An aspartate in a surface loop, flanked at the binding site by a largely hydrophobic patch, was the most distinctive residue on this face of the PsbP C-terminal domain-containing protein from Methanobrevibacter. The binder was a 116-residue nanobody.

Target sequence: MKTFNTGKITFEYPIEWDVEKADILSNPDCIATLSKGQDNLINAVMFPTATNLDDYKIFMEDAITDDGGVIIASDFIQIAGKDAIKLHANMDTPEINFDIHTYVFIEKGDIYIFELRTLDISGESEREFKNIVSTFEILK

Starting nanobody: EVQLVESGGGLVQPGRSLTLSCAASGFSIKYVRMGWYRQAPGKQRELVAAILDESTYYADSVKGRFTISRDNAKNSIYLQMNSLRPEDTALYYCAAMNPFLSKRYWGQGTQVTVSS

This is the structural model for those sequences.
Amino acid sequence: MKTFNTGKITFEYPIEWDVEKADILSNPDCIATLSKGQDNLINAVMFPTATNLDDYKIFMEDAITDDGGVIIASDFIQIAGKDAIKLHANMDTPEINFDIHTYVFIEKGDIYIFELRTLDISGESEREFKNIVSTFEILK
Amino acid sequence: EVQLVESGGGLVQPGRSLTLSCAASGFSIKYVRMGWYRQAPGKQRELVAAILDESTYYADSVKGRFTISRDNAKNSIYLQMNSLRPEDTALYYCAAMNPFLSKRYWGQGTQVTVSS
């Protein structure tokens, strides 16, 4: 396990995942991108918000379905010692089929979103993603 | 093809107002976090205002003076800038910040210069 730390957030991740600090010019809200091979991409995103988890869950579900996705599961859970949304959706386009797994946290006026996109149907990448998100800590 | 096109910048005197516009094409802004950033010479690009659905954010330096809004029918966002100050002088960029996708999109920028 390796530690990613920005001074504002930390999380731990397996050595098989490659980690990059996000470039503000290409993704202003993204704080990290993690990849494992060509089939798995995790983005960690943060931005200030006035919304709450209840409203954001509905908004996110609507955004997914309006974009042609199918929601498989959408729940309020506890993970990393925090209240979170957990969403699982599938995108099936003529070009590609992939799963989206998302965890959303709102703390002190900031929203934190961890999103895995994966072609892995075995469940291994989703399990690793859950383990990464479970180590998430907000500093200060 | 995704494009963001800013307009409405210019040279204005302190205390005056401007409205910036950003027209988006190639995607719907309805579920996308949209924002205005600015960059003064020699400074880092900073977030000025953002909007996602009905939720707005403003940097402390512009609260009460700037208002972000959007029109989903015109696929556009706006920045109403009142009581402009010399320190508001910057290149203003429209940005699409989609939290569900890894891509972000930037416009080319529109210059705002506040000077006597």

Every structure and outcome here was a computer prediction, not a laboratory measurement. Numbering is sequential along each chain and follows no antibody scheme.

In the starting model, the first lead, binder Arg33 and Arg104 formed salt bridges with that aspartate, Asp29. Binder Tyr31 and Phe100 lay against a target helix, and framework residues Tyr37 and Trp106 met target Pro28.

## Design 1: L52F+M97H+S102L+R104K

Binder Leu52 had rested on target Phe47 and Phe59, Met97 on Asp29, and Arg104 along the Ser26–Asp29 loop, while Ser102 made only glancing contact. The variant's affinity was estimated to be far lower than that of the starting nanobody. It could not be placed reliably on the target, so contacts did not explain the loss.

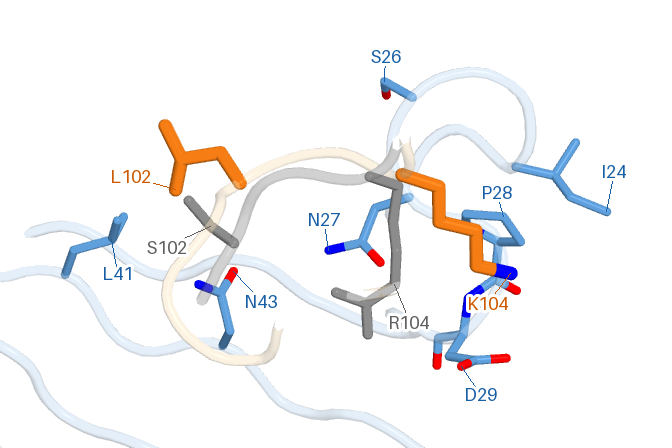
R104K and S102L overlaid on the earlier pose near target Asn27, Asp29 and Asn43, with old side chains gray, new ones orange and target residues blue. Dashes in these pictures mark polar contacts in a single prediction; the text counts only contacts that most of the models share.

## Design 2: L52Q+S55T+R104E

Binder Leu52 and Arg104 changed again, along with Ser55, which had hydrogen-bonded to the backbone of target Ala50. The nanobody ended up with weaker predicted binding and no dependable pose. A glutamate near target Asp29 may have been repelled, though that mutation was not tested alone.

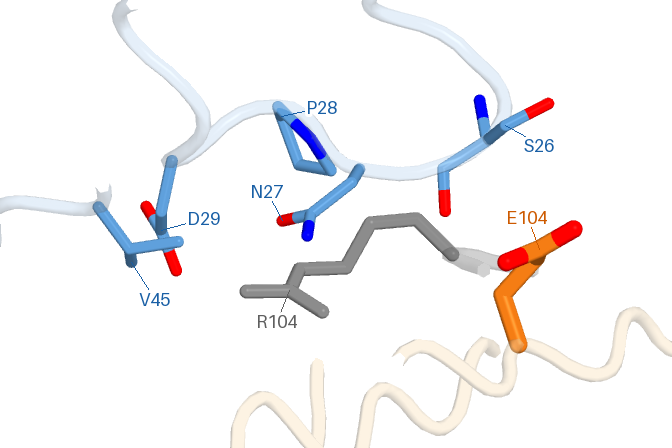
R104E with target Ser26, Asn27, Pro28 and Asp29.

## Design 3: K30R+L52W+S102Y

Binder Lys30 and Ser102 had only brushed the target, whereas Leu52 sat against its Phe47 and Phe59. The predicted outcome was a loss of affinity. The pose was uncertain, leaving crowding by the bulky tryptophan as only a guess.

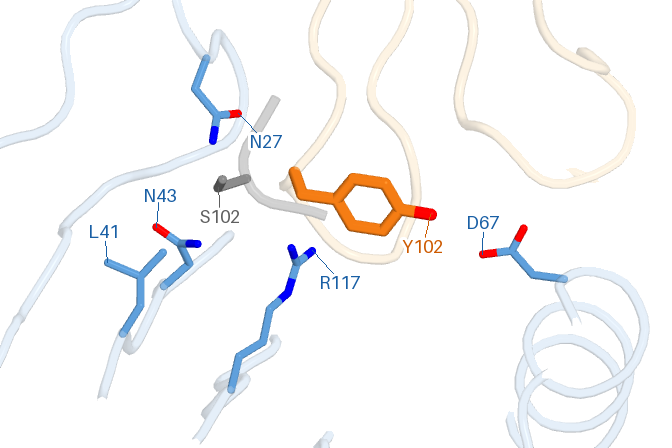
S102Y overlaid on the earlier pose near target Asn27, Asn43 and Arg117.

## Design 4: R33T+P99R+S102D+R104T

Both binder arginines had paired with target Asp29, while binder Pro99 and Ser102 were scarcely engaged. The prediction read as a probable large loss in affinity. No reliable pose emerged. Removing both positive partners of the aspartate was a plausible cause, and the starting nanobody remained the lead.

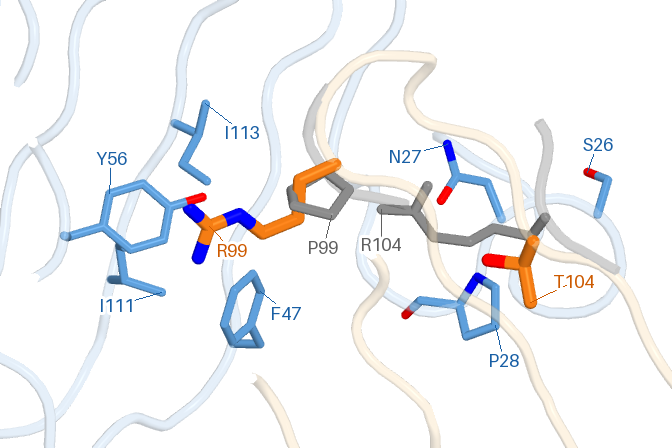
R104T and P99R overlaid on the earlier pose near target Asn27, Pro28, Tyr56 and Ile113.

## Design 5: P99I+L101G

In the binder's CDR3, Pro99 had grazed target Tyr56, Ile113 and Glu115, and Leu101 had grazed Glu115 and Arg117. The pair's computed effect was to improve binding, and it became the current lead.

Binder Ile99 settled against target Phe59, Met60 and Ala63, with a backbone hydrogen bond to Tyr56. Gly101 made little contact, and neighboring Phe100 traded its hydrogen bond to target Arg117 for contact with Glu115. Covering the helix's nonpolar face probably helped, and glycine may have let the loop adjust, but their effects were not separated.

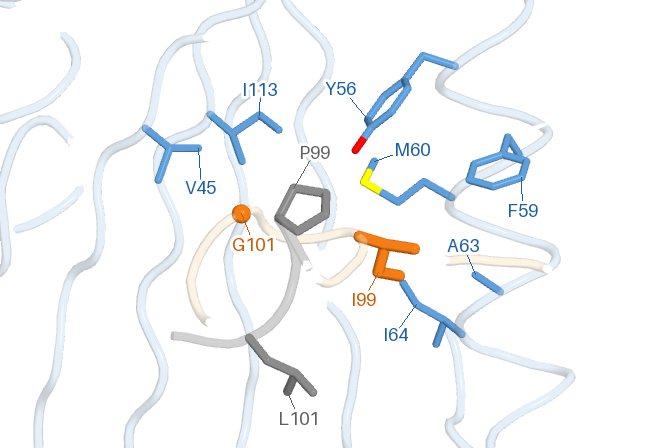
P99I and L101G with target Val45, Tyr56, Phe59, Met60 and Ala63.

## Design 6: R33K+S102L

Binder Arg33 had contacted target Asp29 and Phe47. In the current lead, binder Ser102 touched target Asn43 and hydrogen-bonded to Glu115. Affinity was estimated to be lower than the lead's.

Lys33 kept the arginine's contacts, but Leu102 found no stable partner, and binder Ile99 lost its hydrogen bond. Giving up the serine's polar contact without new packing in its place may have been the cost.

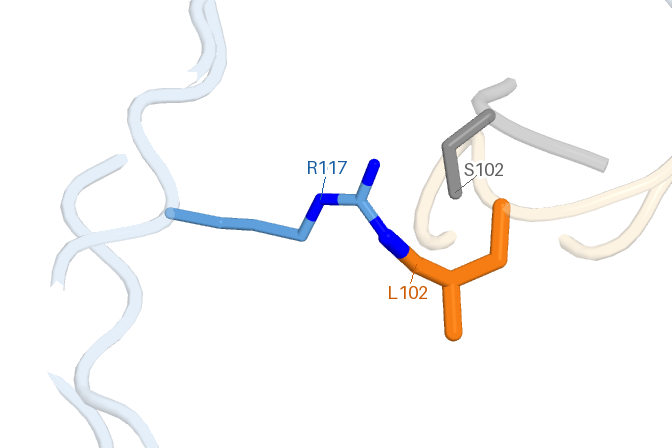
S102L near target Arg117, with the previous binder overlaid on the new pose.

## Design 7: M97L+F100V+S102L

Binder Met97 had touched target Phe47, and binder Phe100 had reached target Ile64, Ile100, Thr102 and Glu115. The binder's Ser102 still met target Asn43 and Glu115. With these mutations, the nanobody ended up binding far better in the prediction and became the current lead.

Binder Leu97 spanned target Asp29 and Phe47, Val100 sat on Ala63 and Ile64, and Leu102 covered Asn43, Val45 and Ile113. The backbone of binder Gly101 gained a hydrogen bond to target Glu115, although Ile99 lost its own. Since Leu102 had found no partner in design 6, its fit seemed to depend on its neighbors, perhaps on the smaller residue at 100.

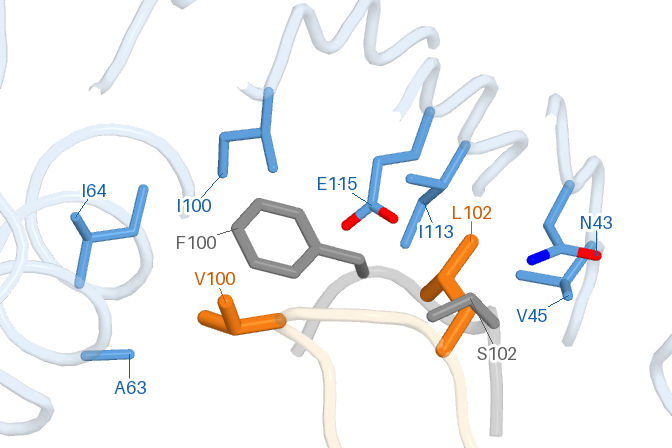
F100V and S102L with target Asn43, Val45, Ala63, Ile64 and Ile113.

## Design 8: K30R+Y31F+R33Q+S55I

Binder Lys30 had skimmed target Phe59, Tyr31 had lain along the helix, Arg33 had paired with Asp29, and Ser55 had bonded to Ala50. The predicted outcome was essentially no change in affinity, and the mutations were not kept.

Arg30 and Phe31 reproduced the old contacts, and Ile55 rested on target Ala50 and Thr51. Gln33 lost the salt bridge, but binder Tyr37 gained a hydrogen bond to target Asp29. The bridge was apparently dispensable here, possibly because binder Arg104 still offered a positive charge nearby.

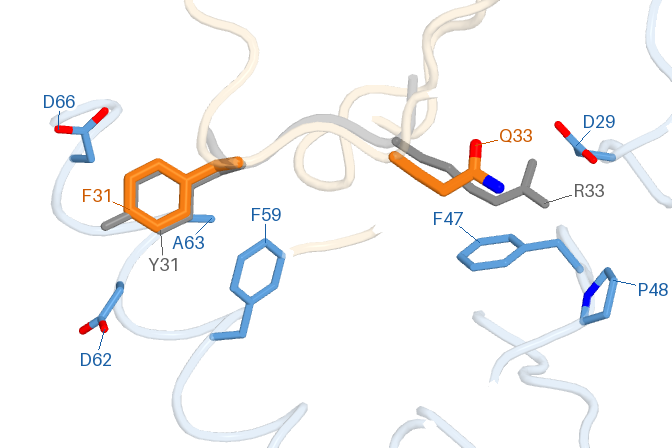
Y31F and R33Q with target Asp29, Phe47, Phe59 and Asp66.

## Design 9: V32A+R33K+S55A+R104S

Binder Val32 had no lasting contact, Arg33 and Arg104 both paired with target Asp29, and Ser55 bonded to Ala50. The model pointed to a probable gain in affinity, making this the current lead.

Lys33 retained its salt bridge, Ser104 kept only a hydrogen bond to target Asn27, Ala55 met Ala50 and Thr51, and Ala32 stayed off the interface. Binder Tyr37, Leu47 and Leu52 gained contacts with target Asp29, Pro48 and Tyr56, respectively, while Trp106 let go of Ser26. The same gains had appeared in design 8 without benefit, so they did not fully explain the result.

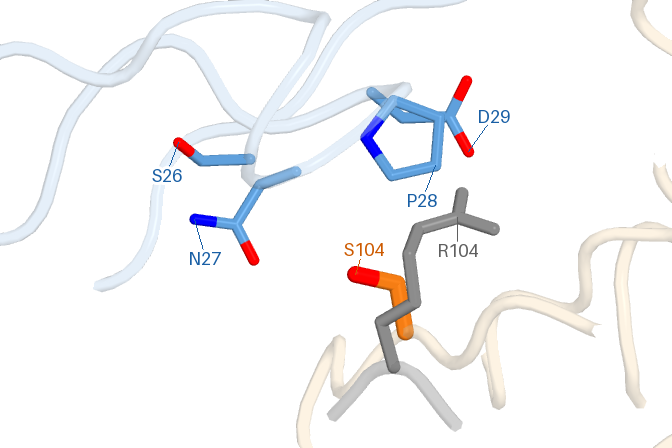
R104S with target Ser26, Asn27, Pro28 and Asp29.

## Design 10: K33V+V100F

Binder Lys33 had supplied the remaining salt bridge to target Asp29, and Val100 had rested on Ala63 and Ile64. The computed effect was to reduce binding sharply.

Val33 kept only the contact with target Phe47. Binder Phe100 reached target Ile64, Asp67, Met91 and Ile100, while Gly101 lost its hydrogen bond and Leu97 and Ile99 each lost some packing. An unpaired aspartate and a displaced CDR3 could both have contributed.

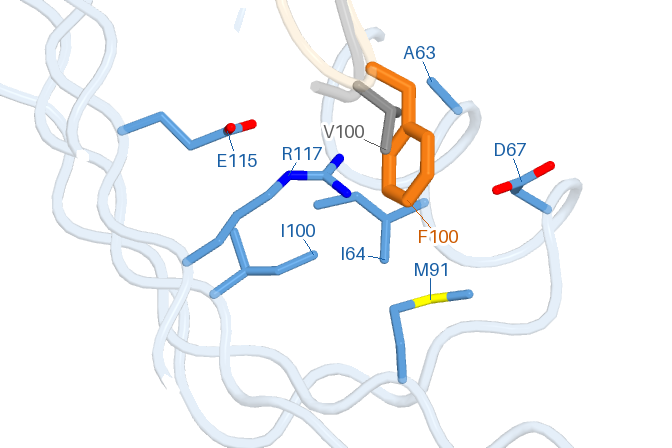
V100F with target Ala63, Ile64, Asp67, Met91 and Ile100.

## Design 11: D53L+Y57M+I99F

Binder Asp53 had touched target Phe59, Tyr57 had covered Pro48, and Ile99 had fitted against the helix. Affinity was estimated to be far below that of the current lead.

Leu53 and Met57 kept their predecessors' partners. Phe99 left target Met60 and Ala63 for Phe47 and Ile113, suggesting that a flat ring fitted the helix less well than a branched chain, though its share of the loss was unknown.

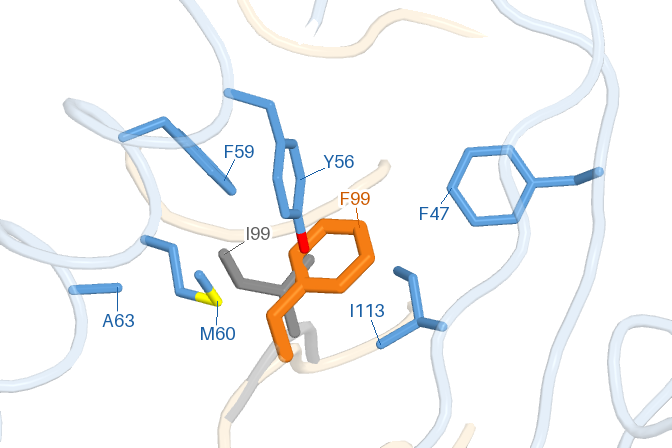
I99F with target Phe47, Tyr56, Phe59, Met60, Ala63 and Ile113.

## Design 12: Y57N+L97I+S104R

Binder Tyr57 had covered target Pro48, Leu97 had touched Asp29, Val45 and Phe47, and Ser104 had bonded to Asn27. The nanobody ended up binding worse in the model.

Arg104 regained its salt bridge, but Asn57 hardly reached target Pro48, and Ile97 lost Val45 and Phe47. The added charge pair apparently could not offset the lost hydrophobic packing.

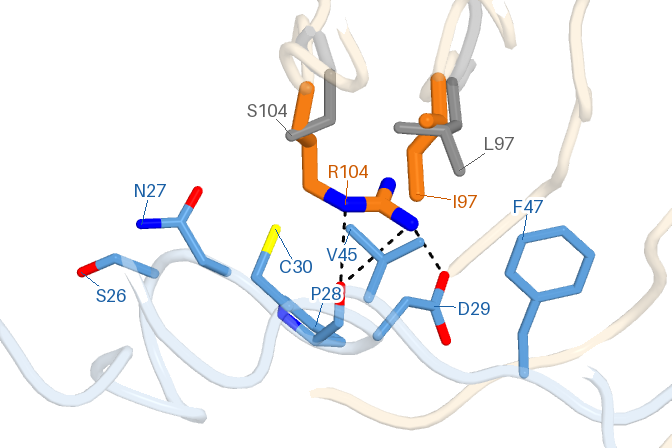
S104R and L97I with target Asn27, Asp29, Val45 and Phe47.

## Design 13: Y31P+L97P+V100W+L102K

Binder Tyr31 and Val100 had lain on the target helix, and Leu97 and Leu102 on its strands. The predicted outcome was a large loss of affinity. With no trustworthy pose, the cause stayed open: prolines can distort loops, and lysine is costly to bury on a nonpolar surface.

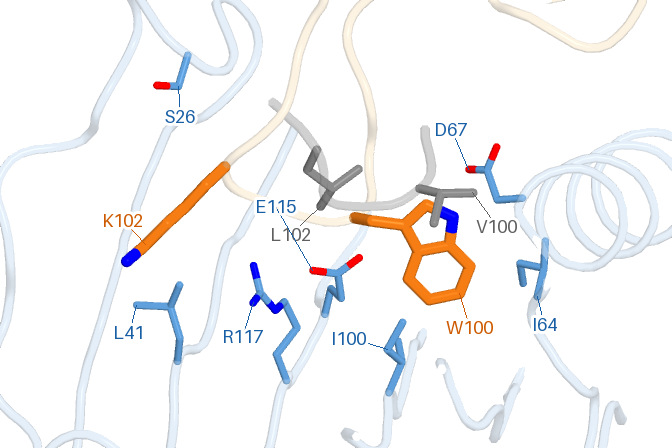
V100W and L102K with target Ile64, Asp67, Glu115 and Arg117.

## Design 14: K33S+G101L+L102P

Binder Lys33 had paired with target Asp29, Gly101 had bonded to Glu115, and Leu102 had covered the strands. The prediction suggested a steep loss in affinity.

Ser33 made no salt bridge, Leu101 touched target Phe98 and Arg117 without the old hydrogen bond, and Pro102 lost Asn43 and Ile113. Any of these changes could have mattered.

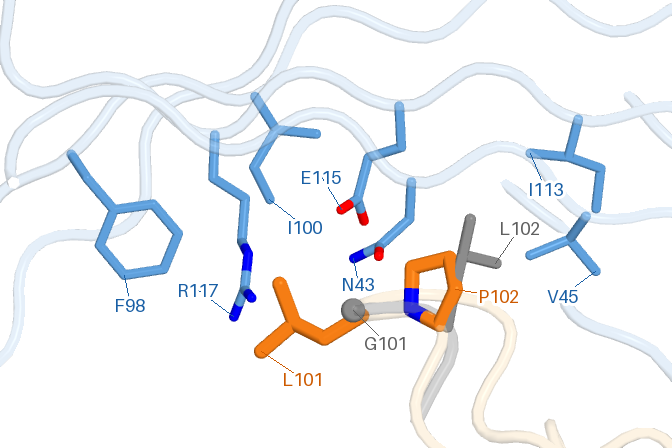
L102P and G101L with target Asn43, Val45, Phe98, Glu115 and Arg117.

## Design 15: L52Y+L97I+I99V+S104F

Binder Leu52 had nestled among target Phe47, Tyr56 and Phe59, with Leu97 on the strands, Ile99 on the helix and Ser104 at Asn27. The modelled effect was to reduce binding greatly.

Tyr52 hydrogen-bonded to target Thr49 but left Tyr56 and Phe59. Ile97 nearly lost contact, Val99 no longer reached target Tyr56, and Phe104 lay along Asn27–Asp29. Poorer coverage of the aromatic patch probably outweighed the new contacts.

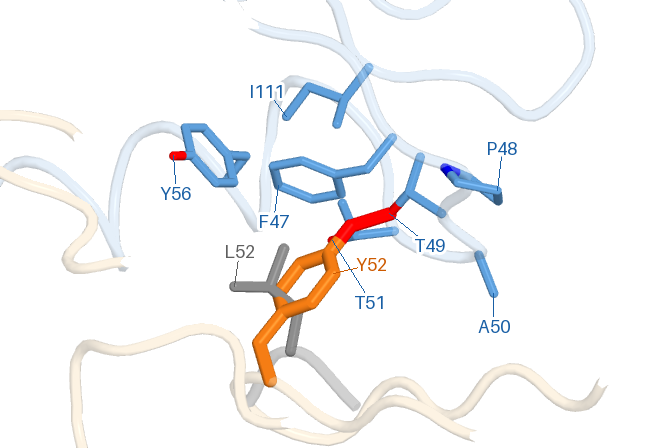
L52Y with target Phe47, Thr49, Thr51 and Tyr56.

## Design 16: K33M+I99W+G101Q

Binder Lys33, Ile99 and Gly101 had engaged target Asp29, the helix and Glu115, respectively. Estimated affinity was far lower than that of the current lead.

Met33 lacked the salt bridge, Trp99 left the helix for target Ile113, and Gln101 had no consistent partner. Losing all these anchors together likely explained the drop.

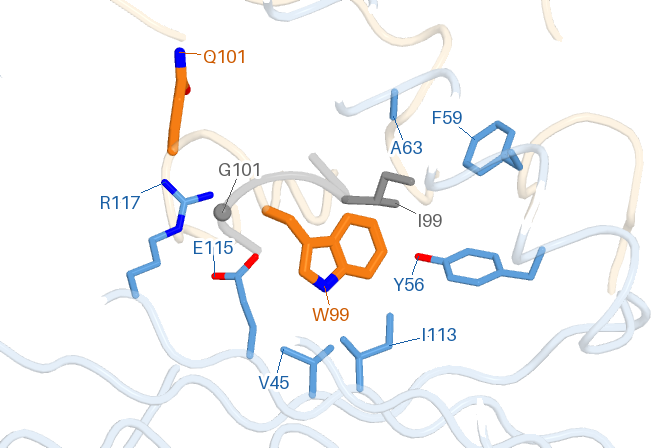
I99W and G101Q with target Tyr56, Phe59, Ala63, Ile113 and Glu115.

## What the predictions favored

Design 9 was the best overall, predicted to bind far better than the start. It combined the mutations of designs 5, 7 and 9: V32A+R33K+S55A+M97L+P99I+F100V+L101G+S102L+R104S.

Final nanobody: EVQLVESGGGLVQPGRSLTLSCAASGFSIKYAKMGWYRQAPGKQRELVAAILDEATYYADSVKGRFTISRDNAKNSIYLQMNSLRPEDTALYYCAALNIVGLKSYWGQGTQVTVSS

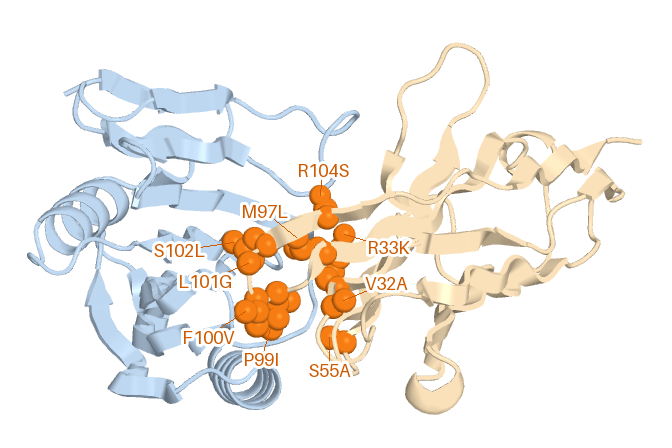
The final complex, with the target pale blue, the binder pale orange and side chains that differ from the start as orange spheres.

The predictions favored medium-sized aliphatic side chains in the binder's CDR3: Ile99 and Val100 on the target helix, and Leu97 and Leu102 on the strands, with Gly101 offering its backbone to target Glu115. Binder Leu52 covered the aromatic patch, while Tyr31, Tyr37, Tyr57 and Trp106 supplied aromatic contacts around it. Every lead kept a positive partner for target Asp29. With binder Lys33 in that role, a small polar residue sufficed at 104.

The predictions disfavored designs with aromatic residues at binder positions 52 or 99, a return to bulk at 100, isoleucine at 97, prolines at contact positions, or no positive charge at either 33 or 104. These mutations always came with others, so each warning was an inference, and S102L showed how much a residue's fit could depend on its neighbors.